The surface at issue lies mostly toward the C-terminal end of KdsC, the 3-deoxy-D-manno-octulosonate 8-phosphate phosphatase from Pseudodesulfovibrio, where helices alternate with loops. The binder is a 113-residue nanobody. Every structure and effect on binding here is computed from a modelled interface, not measured.

Target sequence: MVDRALELAKNIKLIVLDVDGVLTDGGLYFGDDGLIMKRFNVQDGFGIKLAQSAGLHIGVITGLNQKPVERRVSELGITLYSPGHHHKVAPFLAMCESLGIQPEQAAFMGDDWIDLGVMSKAGLALSVPNGLPEVIEAADWVSARKGGEGAVREAIGFILEAQGLLEDAKKQWVE

Starting nanobody: DVQLQASGGGSVQAGGSLRLSCVASQNLPDLILMGWYRQVPGSQRERVALISDEKIVYAGSVEGRFTISRDNAKNSIYLQMNNLKPEDSAVYYCRAVKLNSYWGQGTQVTVSS

Here is the predicted structure of the unmutated complex.
């Protein structure tokens, strides 16, 4: 039997990520005076750099608009960033249009009901083991690592390997 | 790879009960999602019940009548179907997710009026 997720991954040119529950564990850290903190995983960050070096585009769509996310996205060189969207299909389609690609050439990684619409439009739907049952059900592929614990690194590795790009991407960094 | 063996189907009159079983070849805690689906000829498979960790989801048409459960010691999930109706007649499939999705072979449920 042909692995459906593997075949879909071969066509991907854009990987679009949710933030909370995907790039993070979904935890919110509130302090006094409006302080908001988020925890990101450094291996996810390097995975994003590997994908970019291999010629893939990275996008981020989130329902929130928060400074820690803006900072993380900026330091990773992610220009396709759409915060403050509780309806994610329109910004997802806009990212595809800006790159001149079809939605079937983009992946989306989500964890909650807000992600189901965009996952249904994506060519490759990805999720995490900490996602809701309906989201895992809708996914073509689910990481073994949880959100915020390397799930994004694992998804990127899967896609790069499916495209035969992983070994060449690694060589650019082992020098 | 996960192997799934579904059983427990059969014929029953409306108002009756059946219990479906699905045995997995791997330990259930290693599986991210398990569930039951059903299909009538000419239609798409539809969700009946899902279980992921401690979260359970039912289709609206079966809520209150069907119960999904699991027994980790027997590597099995179950679907207890009570107050069965003719529209519940279908082939019932179990599903498991680890990295990929795996399906059982299906078990026929027939409810006569």
């Amino acid at each position: 039997m042909v692995d459906r997720a593997l075949e879909l991954a071969k066509n991907i040119k854009l990987i679009v990520l949710d933030v909370d529950g995907v790039l993070t564990d979904g935890g919110l850290y509130f302090g006094d005076d409006g302080l908001i903190m988020k925890r990101f995983n450094v291996q996810d960050g390097f995975g994003i750099k590997l994908a970019q070096s291999a010629g893939l585009h990275i996008g981020v769509i989130t329902g929130l608009n928060q400074k820690p996310v803006e900072r993380r996205v900026s330091e990773l060189g992610i220009t396709l960033y759409s915060p403050g969207h509780h309806h994610k299909v329109a910004p997802f389609l806009a990212m595809c249009e800006s790159l001149g690609i079809q939605p079937e050439q983009a992946a989306f990684m989500g964890d909650d009901w807000i992600d189901l619409g965009v996952m249904s439009k994506a060519g490759l739907a990805l999720s995490v083991p900490n996602g809701l049952p309906e989201v895992i059900e809708a996914a073509d592929w689910v990481s073994a690592r949880k959100g915020g614990e390397g799930a994004v690194r694992e998804a990127i590795g899967f896609i790069l390997e499916a495209q035969g790009l992983l070994e060449d991407a690694k060589k650019q960094w082992v020098e | 790879d996960v192997q799934l063996q579904a059983s427990g189907g059969g014929s029953v009159q409306a108002g009756g009960s059946l219990r479906l079983s699905c045995v997995a070849s791997q330990n259930l805690p290693d599986l991210i999602l398990m569930g039951w689906y059903r299909q009538v000829p000419g239609s798409q498979r539809e969700r009946v019940a899902l279980i992921s960790d401690e979260k359970i989801v039912y289709a609206g048409s079966v809520e209150g009548r069907f119960t999904i459960s699991r027994d980790n010691a027997k590597n099995s999930i179950y679907l207890q179907m009570n107050n069965l109706k003719p529209e519940d007649s279908a082939v019932y499939y179990c599903r498991a997710v680890k990295l990929n999705s795996y399906w059982g072979q299906g078990t026929q449920v027939t409810v006569s009026s």

Residues are numbered sequentially along each chain, not by an antibody scheme. All substitutions are in the binder, and each variant is compared with the parent sequence, the best design so far. That is initially the starting nanobody, which has no reliable placement on the target.

Problem. Leu50, in CDR2, has no known target partner. Would you expect Leu50Met to help this binder engage the target?

Solution. No, it should hinder engagement. Methionine keeps the position hydrophobic while adding flexibility, but the binder remains unplaced, so no contact explains the decline.

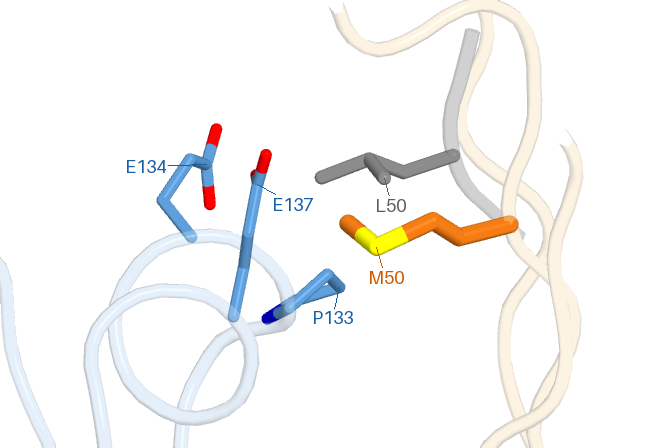
Leu50Met near target Pro133, Glu134 and Glu137, with the old side chain gray, the new one orange and target residues blue. In every panel, a dashed line is a polar contact in that particular model; the text goes by what most predictions agree on, which may be fewer bonds.

Problem. Leu33, in CDR1, likewise has no assignable contacts. What happens to predicted binding when the binder carries Leu33Ile?

Solution. Binding probably deteriorates. Isoleucine moves the side-chain branch closer to the backbone, but with the docking still uncertain, the cause is unclear.

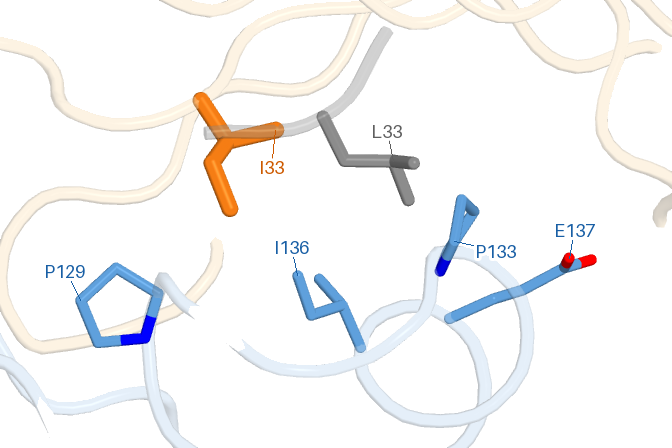
Leu33Ile with target Pro129, Pro133, Ile136 and Glu137.

Problem. Ser52 is a small polar CDR2 residue with no established partner. Does Ser52Ile weaken the modelled interaction?

Solution. Yes, the interaction is predicted to weaken. A hydroxyl gives way to hydrophobic bulk, and no dependable binding position emerges.

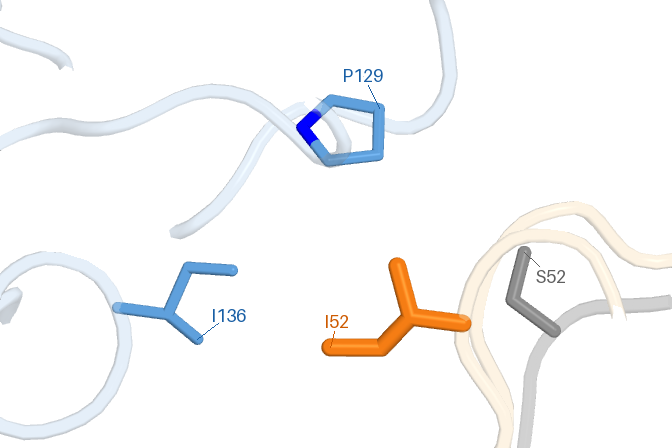
Ser52Ile with target Pro129 and Ile136, the old binder overlaid on the new pose.

Problem. Neither Leu33 in CDR1 nor Val57 in CDR2 has defined contacts. What happens to predicted affinity when Leu33Asn/Val57Arg is introduced?

Solution. Computed affinity falls. Two hydrophobic side chains become polar, one of them charged, and the complex stays unresolved. This variant alone cannot apportion the loss.

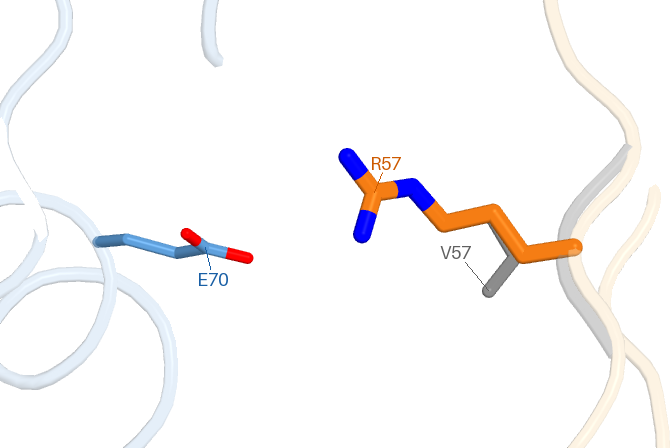
Val57Arg with target Glu70, the old binder overlaid on the new pose.

Problem. Leu33 still has no identified partner. For Leu33Asn alone, indicate the direction of any predicted change in binding.

Solution. Downward: modelled binding deteriorates. The amide is unfavorable even without the arginine, though there is no trustworthy interface to show why.

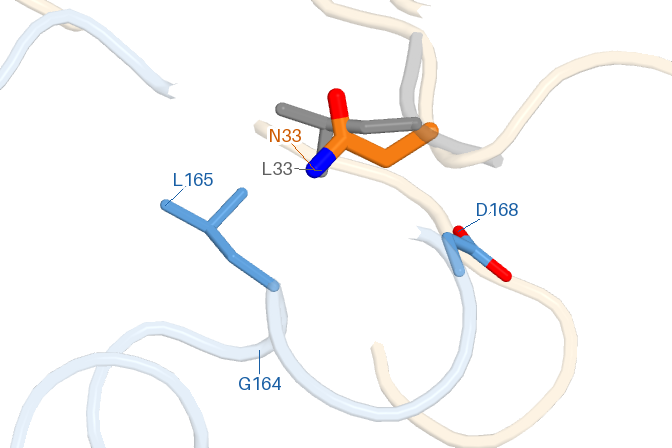
Leu33Asn with target Gly164, Leu165 and Asp168, the old binder overlaid on the new pose.

Problem. Val57 also has no settled contacts. Up, down, or flat: predicted binding after Val57Arg alone?

Solution. Down, by prediction. Arginine can pair with acidic residues, but no convincing docking appears. Each half of the double substitution thus fares worse than the parent sequence on its own.

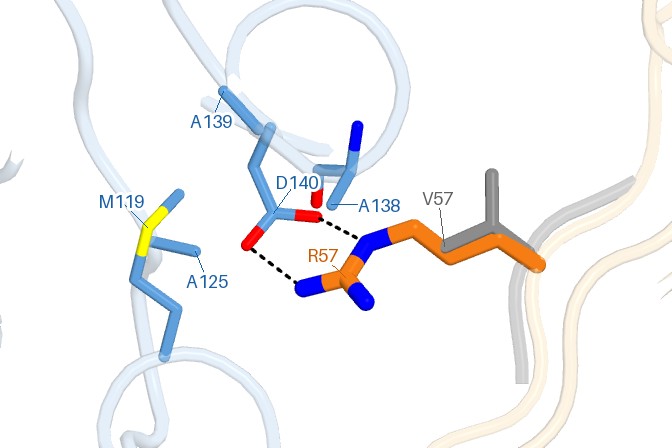
Val57Arg with target Met119, Ala138 and Asp140, the old binder overlaid on the new pose.

Problem. Arg95 and Lys98, in CDR3, have no known partners. Would you expect Arg95Leu/Lys98Leu to help the binder engage the target?

Solution. No, engagement is expected to suffer. Trading two positive charges for leucines leaves the binder adrift, and neither substitution can be singled out.

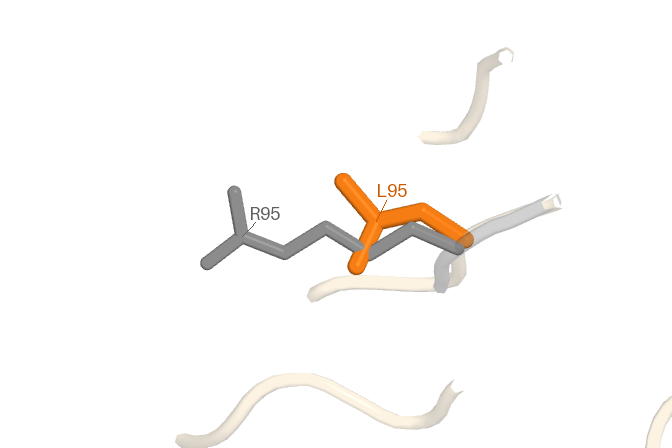
Arg95Leu, with no target residue close enough to draw and the old binder overlaid on the new pose.

Problem. Return to Leu33 in CDR1, its contacts undetermined. What happens to modelled binding with Leu33Trp?

Solution. Binding probably worsens, and the large aromatic ring yields no firm placement. Leucine now outranks a branched isomer, a polar amide and a bulky ring here, for reasons these uncertain structures cannot reveal.

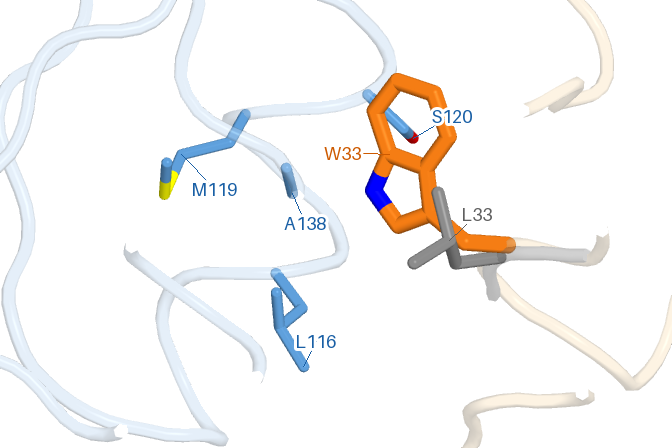
Leu33Trp with target Leu116, Met119, Ser120 and Ala138, the old binder overlaid on the new pose.

Problem. Ile32 in CDR1 and Lys55 in CDR2 lack defined partners. Does Ile32Lys/Lys55Ile weaken the predicted interaction?

Solution. Yes, the computed interaction weakens. A positive charge and a hydrophobic side chain exchange loops, but the binder finds no clear site, and the two effects cannot be separated.

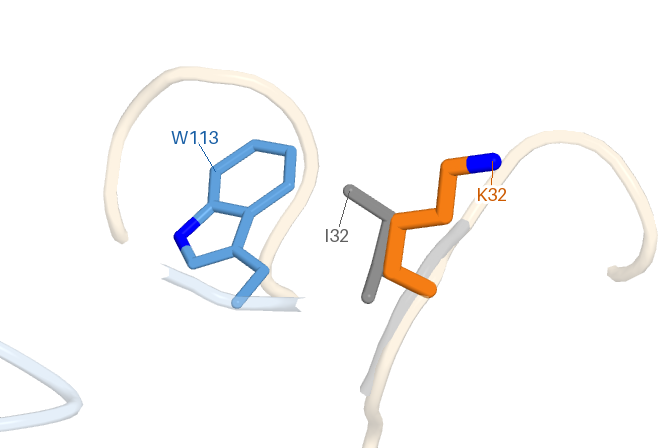
Ile32Lys with target Trp113, the old binder overlaid on the new pose.

Problem. Leu99, in CDR3, has no assignable contacts. What happens to predicted affinity when Leu99Gln is introduced?

Solution. Computed affinity rises sharply, and the binder takes up a well-defined position. Gln99 rests against target Trp141, forms a backbone-to-backbone hydrogen bond with Val142, and hydrogen-bonds to Glu154. Leucine has the same backbone groups but no side-chain donor, so the amide plausibly supplies the anchor that holds CDR3 in register. This variant becomes the parent sequence.

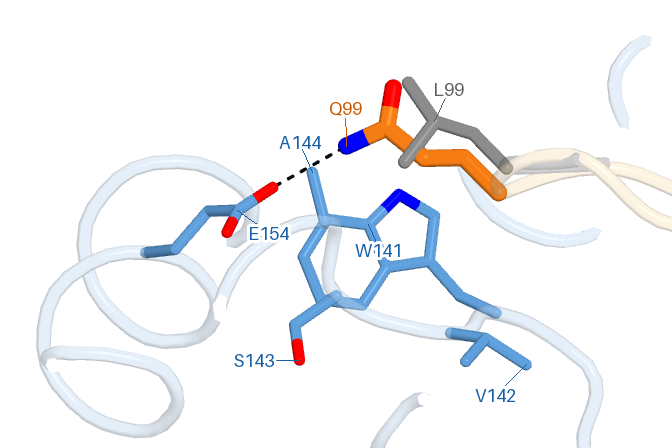
Leu99Gln with target Trp141, Val142, Ser143, Ala144 and Glu154.

Problem. In the new parent sequence, CDR2 Leu50 lies against target Pro133 and Glu137, while CDR3 Ser101 makes no consistent contact. For Leu50Lys/Ser101Lys, indicate the direction of any predicted change in binding.

Solution. Steeply downward: modelled binding deteriorates and the defined placement is lost. Lysine might seem a match for target Glu137, but leucine probably serves as a nonpolar cover for the proline ring, where burying a charge would be costly. A contribution from Ser101Lys cannot be excluded. The parent sequence stands.

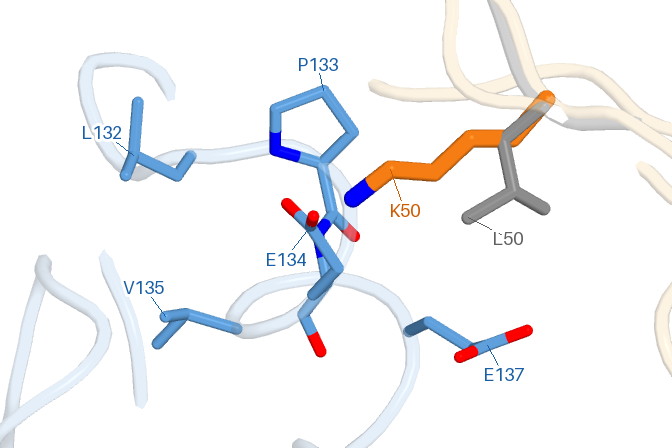
Leu50Lys with target Leu132, Pro133, Glu134 and Glu137, the variant overlaid on the earlier design's pose.

Problem. Ile32, in CDR1, nestles against target Pro129, Ile136 and Val142. Up, down, or flat: predicted binding after Ile32Val?

Solution. Up, by prediction. Val32, one methylene smaller, retains only Pro129, while neighboring binder Leu33 gains contact with target Glu137. Trimming the side chain may let CDR1 settle more comfortably, so touching more residues need not mean fitting better. Val32 joins Gln99 in the parent sequence.

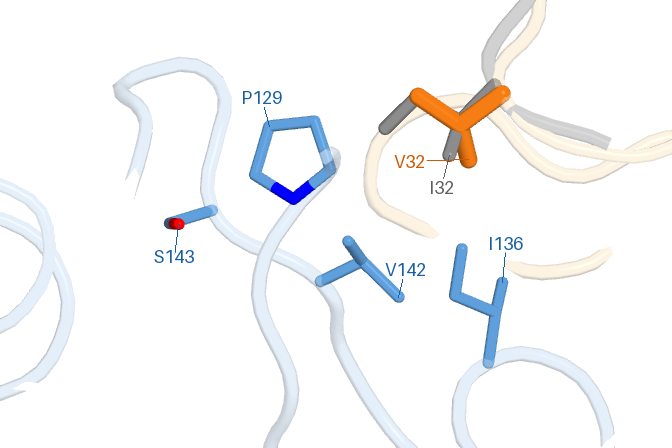
Ile32Val with target Pro129, Ile136, Val142 and Ser143.

Problem. In CDR3, Lys98 has no persistent target contact, while Gln99 hydrogen-bonds to target Glu154 and, backbone to backbone, to Val142. Would you expect Lys98Tyr/Gln99Val to help engagement?

Solution. No, it should hinder engagement severely. Tyr98 finds no regular partner, and Val99 leans on target Trp141 with neither hydrogen bond. Binder Leu31 picks up target Lys146, but binder Val32 and Ser52 lose Pro129 and Pro133, respectively. Losing the amide is the likeliest cause, consistent with leucine's poor showing at 99, although the tyrosine is not tested separately. Neither substitution is kept.

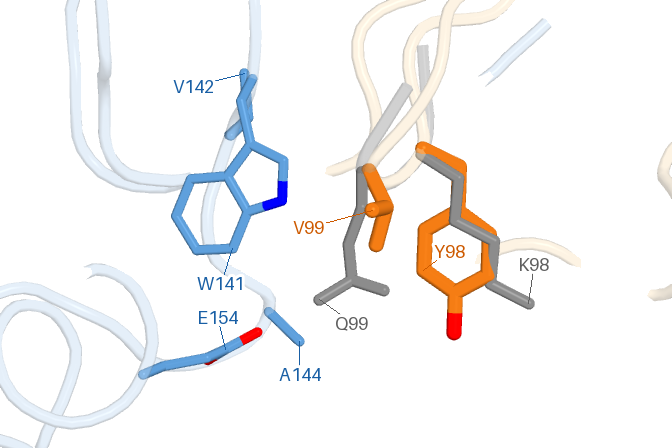
Lys98Tyr/Gln99Val with target Trp141, Val142, Ala144 and Glu154.

Problem. CDR2 Ser52 sits against target Pro133, and CDR3 Asn100 only grazes target Asp3, Ala5, Asp140 and Trp141. What happens to modelled binding with Ser52Lys/Asn100Ile?

Solution. Binding probably improves. Lys52 lies along target Pro133 and Ile136 and hydrogen-bonds to the backbone of Pro129 and Gly131. Ile100 just brushes target Val2, Ala5, Asp140 and Trp141. The gain comes despite binder Val32 losing Pro129 and binder Val97 losing Val142.

Lysine seems suited to this spot because its hydrocarbon stem covers nonpolar surface while its amino group reaches backbone carbonyls. Serine is too short for both jobs, and isoleucine, tried before the binder had a defined position, has no polar tip. Credit nevertheless belongs to the pair, and both enter the parent sequence.

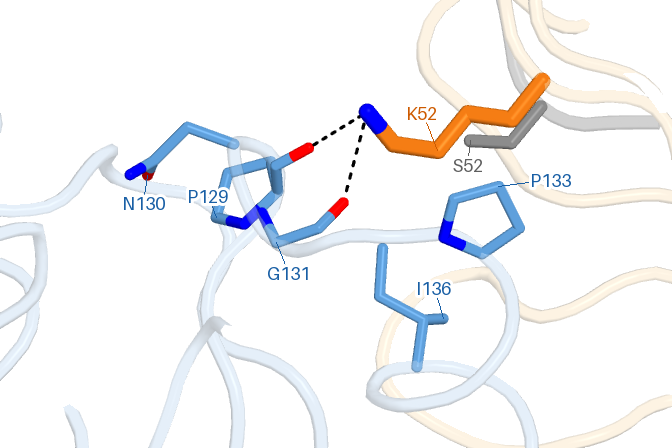
Ser52Lys with target Pro129, Asn130, Gly131, Pro133 and Ile136.

Problem. CDR1 Leu33 fits against target Pro133, Ile136 and Glu137, while CDR3 Ile100 skims target Val2, Ala5, Asp140 and Trp141. Does Leu33Phe/Ile100Asn weaken the predicted interaction?

Solution. Yes, the computed interaction weakens greatly. Phe33 meets the same target residues as leucine, and Asn100 lightly touches Asp3, Ala5 and Trp141. Binder Val32 gains Pro129 and Ile136, and binder Val97 regains Val142, but binder Lys55 loses Leu132. These contacts do not readily explain so large a drop. The ring may shift the fit, or Ile100 may matter more than its light contact suggests. Both substitutions are discarded.

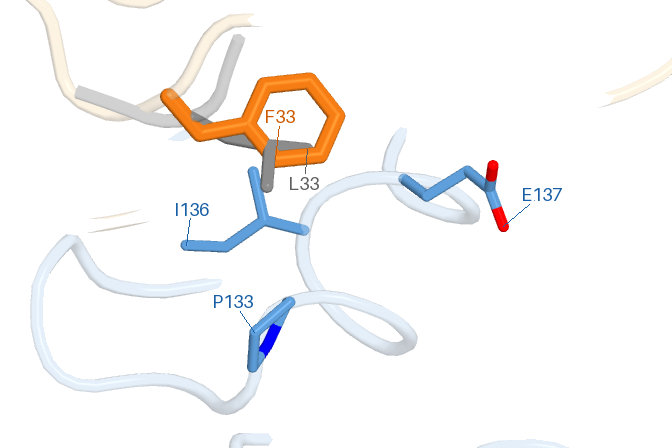
Leu33Phe with target Pro133, Ile136 and Glu137.

The best design overall carries Ile32Val/Ser52Lys/Leu99Gln/Asn100Ile. It has a confidently modelled interface and is predicted to bind far better than the starting nanobody.

Final sequence: DVQLQASGGGSVQAGGSLRLSCVASQNLPDLVLMGWYRQVPGSQRERVALIKDEKIVYAGSVEGRFTISRDNAKNSIYLQMNNLKPEDSAVYYCRAVKQISYWGQGTQVTVSS

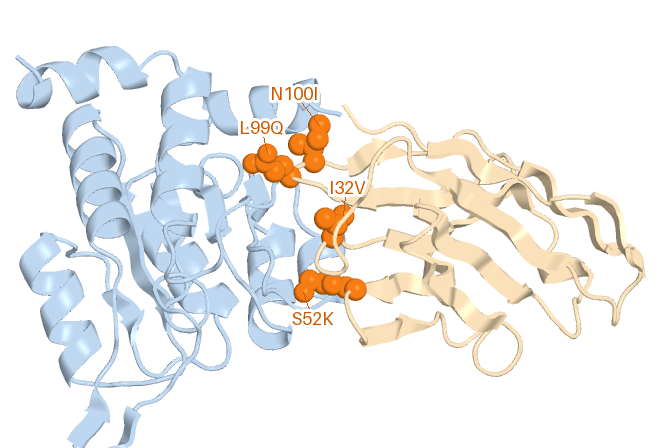
The final complex, target pale blue and binder pale orange, with side chains that differ from the start as orange spheres.

The predictions favor a binder that couples polar anchors to close nonpolar packing. The clearest preference is for glutamine at binder position 99, hydrogen-bonding to target Glu154 while its backbone pairs with Val142. On the target's helical patch at Pro133, Ile136 and Glu137, they favor medium aliphatic side chains: binder Leu33 spans that patch, Leu50 covers Pro133 and Glu137, Val57 meets Pro133 and Glu134, and Val97 meets Ile136. Valine is preferred to isoleucine at 32.

Long, positively charged side chains appear to suit the neighboring loop. Binder Lys52, favored together with Ile100, reaches the backbone of target Pro129 and Gly131, while Lys55 lies along Leu132 and Pro133. Target Glu137 is a polar hub, forming a salt bridge with the binder's framework Arg47, a hydrogen bond with framework Tyr37, and a hydrogen bond through its backbone with Arg95. The framework residues are never varied, so their value is inferred from contacts alone.

The predictions argue against a hydrophobic residue at 99 and, more tentatively, against replacing Leu33 or Leu50, putting arginine at 57, or removing the CDR3 positive charges. Those latter cautions rest on paired substitutions or on variants without a reliable placement.